# An antibody Fv against a HypC/HybG/HupF family hydrogenase formation chaperone

Target: MCLAFPARLVELGPDGHEGVVELWGVKRKVSLALVDKSKLIPGRTYVVVHAGFAISILDEEEAKRTLELLDEVLAEARSA

Starting Fv, numbered sequentially along each chain: VH: QVQLQQSGAELVKPGASVKLSCKASGYSILSGSMNWVRQRPEQGLEWIGWIQSFFGETQYNEKFKGKATLTTDTSSSTAYMQLSRLTSEDSAVYFCARLNMVDDREYWGQGTLVTVSA VL: DIVMTQSPATLSVTPGDRVSLSCRASQSIGQLLHWYQQKSHESPRLLIKYASQLESGIPSRFSGSGSGSDFTLSINSVEPEDVGVYYCQNYYSTPYTFGAGTKLELK

Folding the sequences together gives this model.
Amino acid sequence: MCLAFPARLVELGPDGHEGVVELWGVKRKVSLALVDKSKLIPGRTYVVVHAGFAISILDEEEAKRTLELLDEVLAEARSA
Amino acid sequence: QVQLQQSGAELVKPGASVKLSCKASGYSILSGSMNWVRQRPEQGLEWIGWIQSFFGETQYNEKFKGKATLTTDTSSSTAYMQLSRLTSEDSAVYFCARLNMVDDREYWGQGTLVTVSA
Amino acid sequence: DIVMTQSPATLSVTPGDRVSLSCRASQSIGQLLHWYQQKSHESPRLLIKYASQLESGIPSRFSGSGSGSDFTLSINSVEPEDVGVYYCQNYYSTPYTFGAGTKLELK
């Protein structure tokens, strides 16, 4: 899983099979077929997205750490 | 410390173009999105568009397509908005705002006044 | 475009009052609604994101509620520093339109 990214679930489709996620303001449709739909809360839940699928659910602490790590990597790459 | 520093006021003639700048410090300009908002005295806030540099994506309010062009320069950590074919209706304060940051905060510039006067 | 309708246009209050500001979207936007405060001669400040999530650093007297097309910003005890204009914003789809604002003033 080489380029999976964390994203916030912002919309849940009517039957829960699809949703909309957001990272840094970019919204994308994703399939929710691979995750436990009972744990999805639009506006709060973060997921890991790969190849158009949500492949796992992050708790809030994991999501914040992952996003902070991404920002640190981007900041270090620019300062080099 | 995240800051957005916008360029100074502009006084321009109808038909001209102007390029406004918004310099970011703190987090990488590649993260979050840079949004632009116009405020005319009687019409409140108008969303112009956003640019996201990591994904290379822009979105515009259709009202501003052809009027506004959003770009970024990652080496100077600066976002730009070029406004073309200015008319008196474009006289306003223009804000940049950095949204969707990792700390869940929004950051706003101080605004740039553009006055279009014959 | 999604039209955001705010009411009332102006709300005159006494410090300590509990107030509610209304925002209605022209279609369902789920919870994708933000609230901003703008004080005179300042940039807008985010108060509430995603209808109900209080922004870091915003006093807890502010709260947001609603989903779908009807939303409310509440201030449970107004302070003099709360004077200003309050805007709701559609964050469901571009253009991310704002309402016309509610002006909160003392007295």

All structures and binding outcomes described here are computed predictions, not experimental measurements.

## CDR-H1 and the CDR3 loops

Heavy-chain S33F, in CDR-H1, is strongly disfavored by the calculation. The serine only grazes the target's W24–G25 loop, and with phenylalanine the complex cannot be modelled reliably. There may be too little room for a ring.

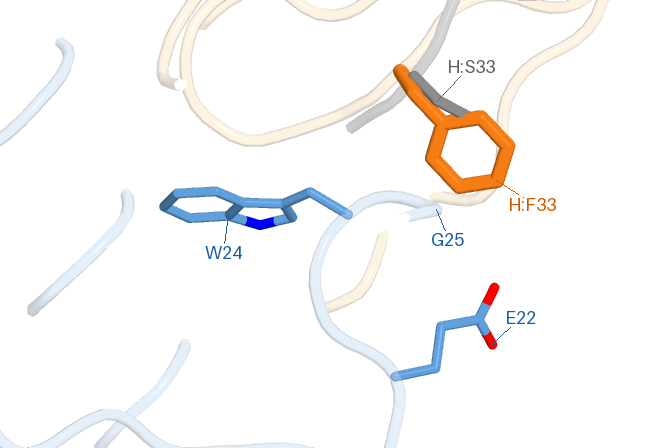
Heavy-chain S33F beside target E22, W24 and G25, with the old side chain gray, the new one orange and target residues blue. Here and below, any dashes link polar atoms that lie close in one sampled model; the text counts only contacts that most of the models share.

Light-chain Y91N, in CDR-L3, decreases predicted affinity. The tyrosine lies against target E22 and K27 and hydrogen-bonds to E22. Asparagine keeps only a backbone hydrogen bond to K27, probably because it is too short to replace the ring and hydroxyl.

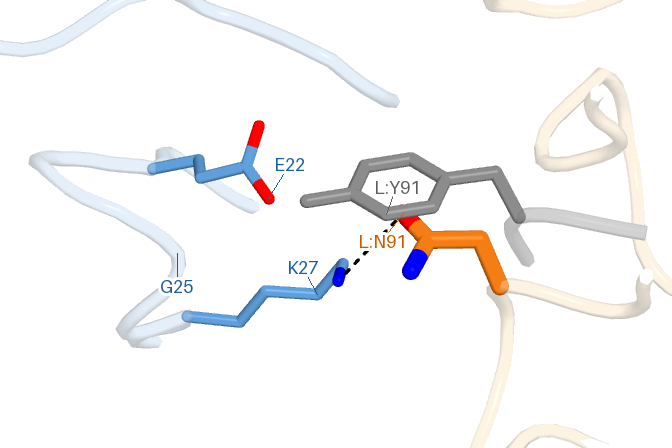
Light-chain Y91N with target E22, G25 and K27.

With heavy-chain D104F, in CDR-H3, the modelled interaction gets much weaker. The aspartate forms salt bridges with target R8 and K64. Phenylalanine rests against target K64 and L67 instead, and this nonpolar contact appears to be a poor exchange for charge pairing.

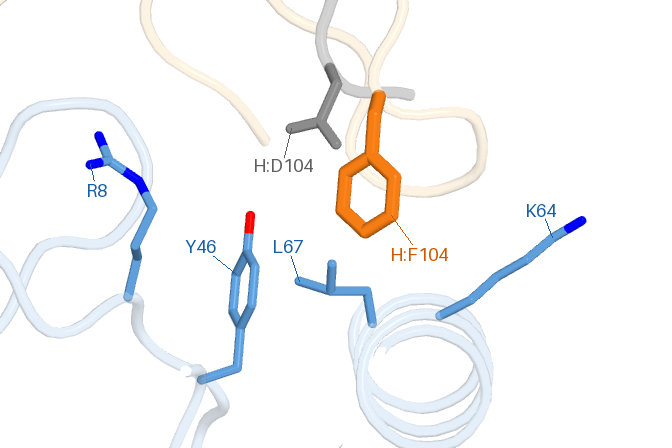
Heavy-chain D104F with target R8, Y46, K64 and L67.

Heavy-chain S31T, in CDR-H1, is predicted to boost binding. Threonine keeps the serine's contact with target W24 and its hydrogen bond to target D71, while also fitting snugly against D71. Nearby, heavy-chain S28 gains a backbone hydrogen bond to D71 and touches target A75. The added methyl group may settle the loop against the target's helix. This candidate becomes the parent.

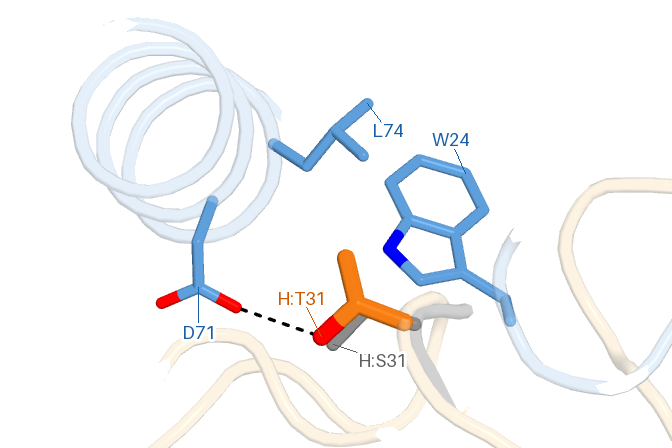
Heavy-chain S31T with target W24, D71 and L74.

Heavy-chain T31I weakens the modelled interaction. Isoleucine is branched like threonine and still touches target W24 and D71, but it has no hydroxyl to bond with D71. That loss is the likely cost, and T31 stays.

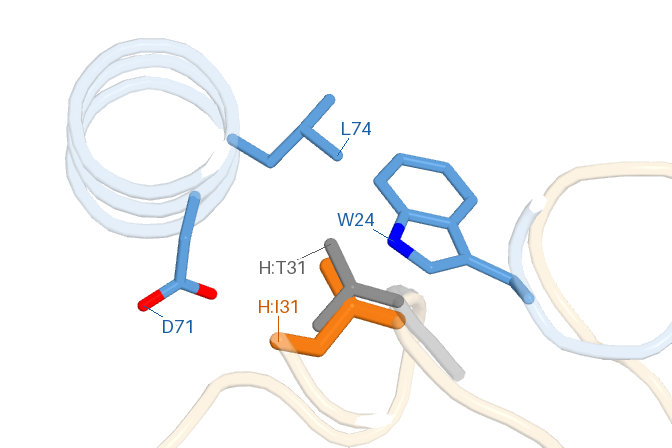
Heavy-chain T31I with target W24, D71 and L74.

Light-chain Y91W sharply decreases predicted affinity. No dependable pose emerges, so the fate of the tyrosine's contacts with target E22 and K27 is unknown. Together with the asparagine result, this suggests that the site needs tyrosine's particular size and hydroxyl.

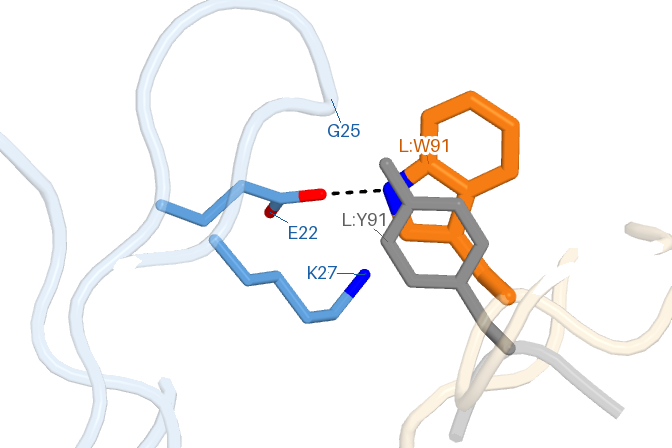
Light-chain Y91W with target E22, G25 and K27.

## The light-chain side

Light-chain Q53N, in CDR-L2, leaves predicted affinity about the same. The shorter amide still hydrogen-bonds to the backbone of target G43 but no longer touches R44, a contact that seems to matter little. The parent keeps Q53.

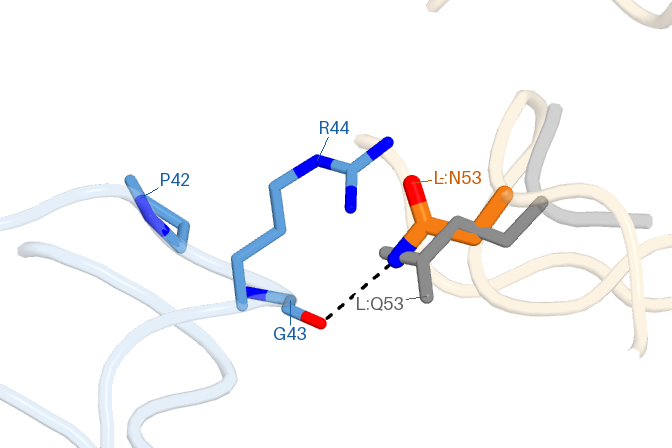
Light-chain Q53N with target P42, G43 and R44.

Light-chain Y96K, in CDR-L3, is predicted to diminish binding greatly. The tyrosine hydrogen-bonds to target K27, whereas lysine finds no lasting partner, perhaps because the two positive charges repel. The change reaches across the interface, with heavy-chain Y27 and S28 both losing their contacts with target D71.

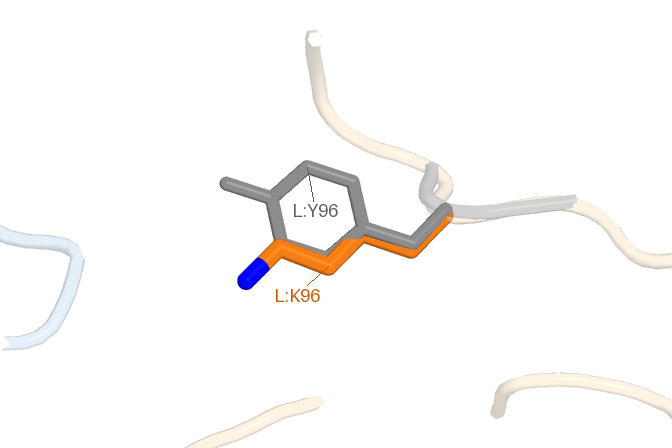
Light-chain Y96K, with the old binder laid onto the new pose and no target residue near enough to draw.

## Heavy-chain loops around target W24 and D71

The calculation strongly disfavors heavy-chain T31R. Arginine forms a salt bridge with target D71 but gives up threonine's contact with W24. Heavy-chain Y27 and S28 also lose D71, and heavy-chain L30 moves from target L74 to R78. The long side chain appears to displace CDR-H1, at a cost that one charge pair cannot repay.

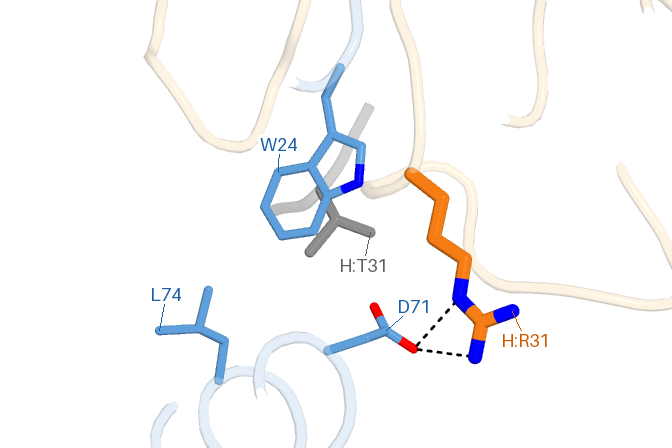
Heavy-chain T31R with target W24, D71 and L74.

Heavy-chain G32A, in CDR-H1, increases predicted affinity. Alanine, like glycine, only brushes target W24, so the effect is probably indirect. Heavy-chain S33 and Q52 gain hydrogen bonds to the W24 backbone and heavy-chain M101 reaches target L23, while heavy-chain N100 loses its contacts with target E22, W24 and G25. Alanine restricts backbone freedom and may hold the loop in a more suitable shape. The parent now carries S31T/G32A.

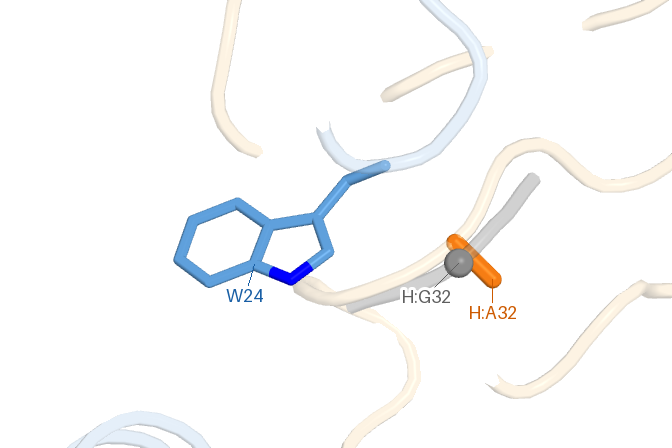
Heavy-chain G32A beside target W24.

With heavy-chain L99Y, in CDR-H3, the modelled interaction is essentially unchanged. The leucine has no consistent target contact, and tyrosine adds a hydrogen bond to target R8. The contacts do not explain why this brings no gain, and L99 is retained.

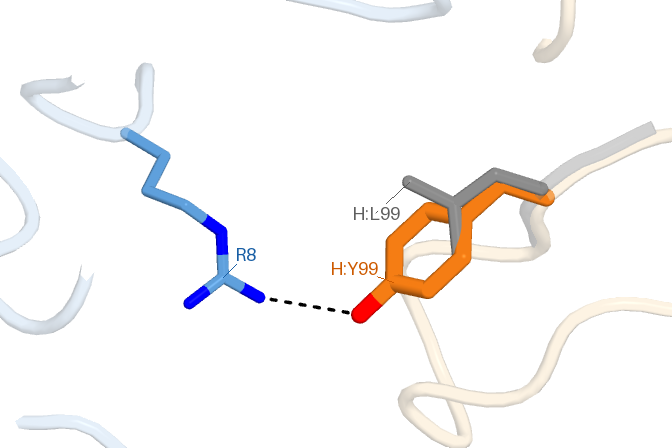
Heavy-chain L99Y with target R8.

Heavy-chain N100R, also in CDR-H3, is disfavored by the calculation. In this parent the asparagine makes no persistent contact with the target. Arginine reaches target D71 to form a salt bridge, but heavy-chain S28 loses its backbone hydrogen bond to the same residue. As at position 31, an arginine paired with D71 may disturb the way CDR-H1 holds it.

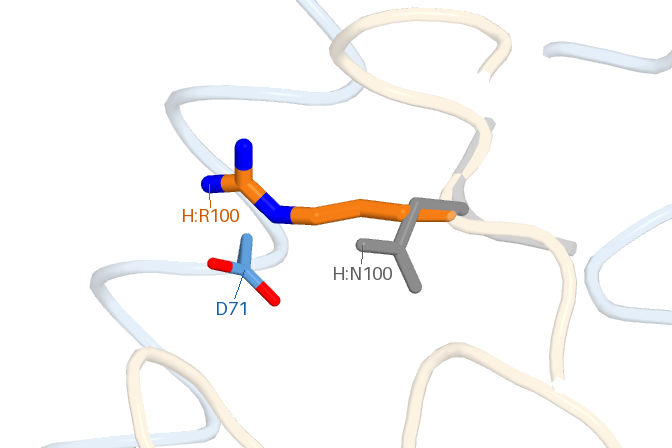
Heavy-chain N100R with target D71.

## The hydrophobic contacts and the helix edge

Predicted affinity decreases steeply with heavy-chain L30P, in CDR-H1. The leucine makes a hydrophobic contact with target L74, which proline does not maintain, and the bond from heavy-chain S28 to target D71 also disappears. Both the shorter reach and proline's constrained backbone could contribute.

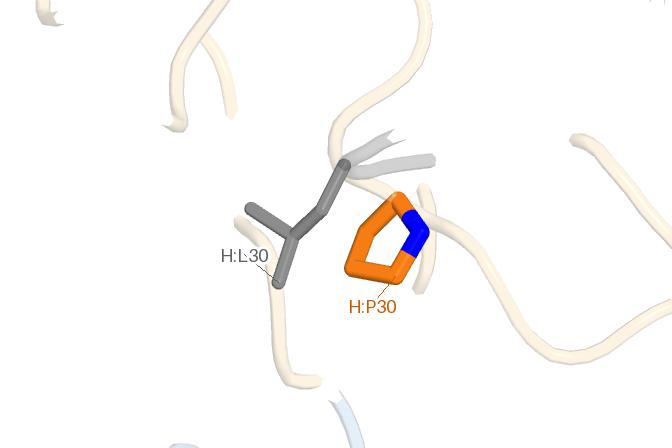
Heavy-chain L30P, with the old binder laid onto the new pose and no target residue within drawing range.

Heavy-chain Y27W, in the same loop, is predicted to diminish binding. Tyrosine lies against target D71, but tryptophan makes no stable contact, and heavy-chain S28 again loses its bond to D71. The larger ring may shift the pose, since light-chain K49 also comes close to the like-charged target R8.

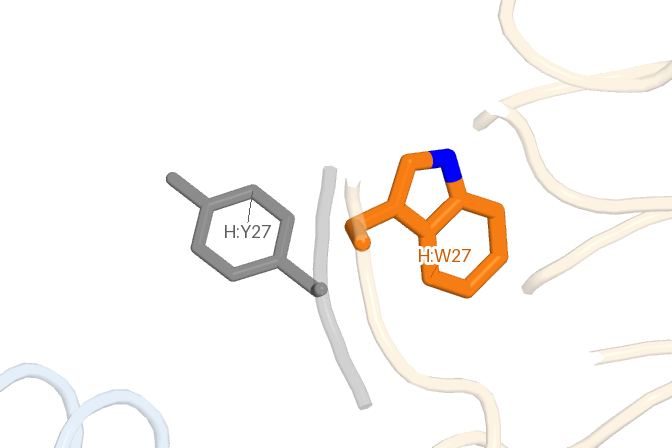
Heavy-chain Y27W, with the old binder laid onto the new pose and no target residue close enough to show.

The modelled interaction gets far weaker with heavy-chain F55S, in CDR-H2. Phenylalanine covers a hydrophobic patch made of target L23, W24 and V26. The serine candidate yields no trustworthy pose, consistent with the ring being an anchor that a small polar residue cannot replace.

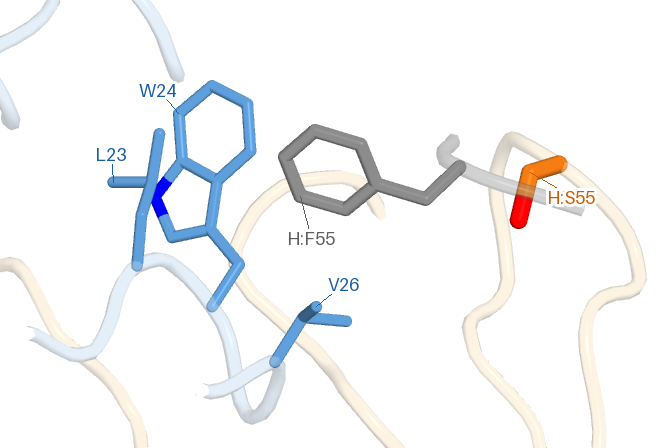
Heavy-chain F55S, with the variant laid onto the earlier design's pose beside target L23, W24 and V26.

Heavy-chain S28D, in CDR-H1, decreases predicted affinity. The serine touches target A75 and bonds through its backbone to D71. Aspartate trades both for a salt bridge with target R78, and heavy-chain T31 loses its hydrogen bond to D71 as well. The new charge pair seems to draw the loop along the helix, away from its better contacts.

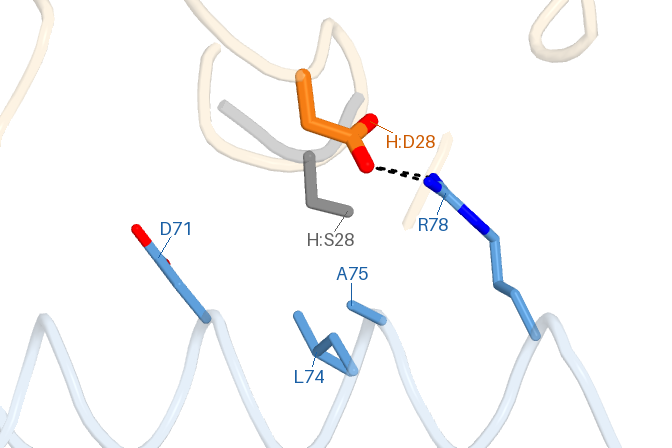
Heavy-chain S28D with target D71, L74, A75 and R78.

## The resulting Fv and its interface

The best design carries heavy-chain S31T/G32A and the original light chain. The calculation favors it over the starting Fv, with moderate confidence in the modelled interface.

Final sequence: VH: QVQLQQSGAELVKPGASVKLSCKASGYSILTASMNWVRQRPEQGLEWIGWIQSFFGETQYNEKFKGKATLTTDTSSSTAYMQLSRLTSEDSAVYFCARLNMVDDREYWGQGTLVTVSA VL: DIVMTQSPATLSVTPGDRVSLSCRASQSIGQLLHWYQQKSHESPRLLIKYASQLESGIPSRFSGSGSGSDFTLSINSVEPEDVGVYYCQNYYSTPYTFGAGTKLELK

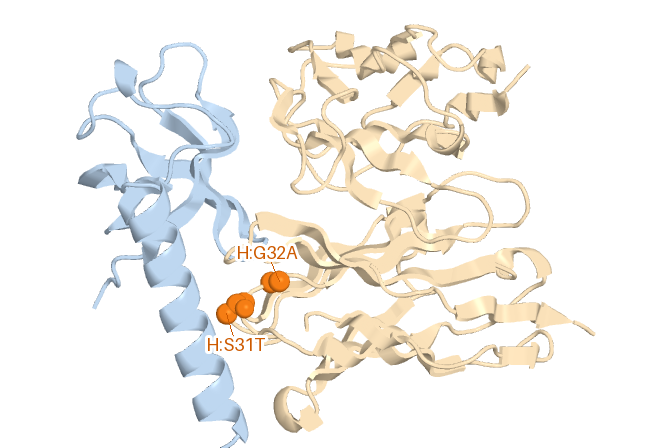
The whole final complex, with the target pale blue, the binder pale orange and side chains that differ from the start as orange spheres.

Along the target's helix, the predictions favor a close-fitting CDR-H1. Heavy-chain Y27, the S28 backbone and T31 gather around target D71, while heavy-chain L30 supplies a hydrophobic partner for target L74. Position 31 does best with a compact hydroxyl-bearing side chain, and position 32 with alanine rather than glycine.

Elsewhere, they favor a large hydrophobic ring at heavy-chain 55 over target L23, W24 and V26, and an acidic residue at heavy-chain 104 facing target R8. Tyrosines at light-chain 91 and 96 suit target E22 and K27. Light-chain 53 and heavy-chain 99 each tolerate the one alternative tried.

The predictions argue against bulk at heavy-chain 33, tryptophan in place of heavy-chain Y27 or light-chain Y91, proline at heavy-chain 30 and a positive charge at light-chain 96. They also discourage adding salt bridges to target D71 or R78 at the expense of existing contacts: each such candidate loses part of CDR-H1's hold on D71 and is predicted to bind more weakly.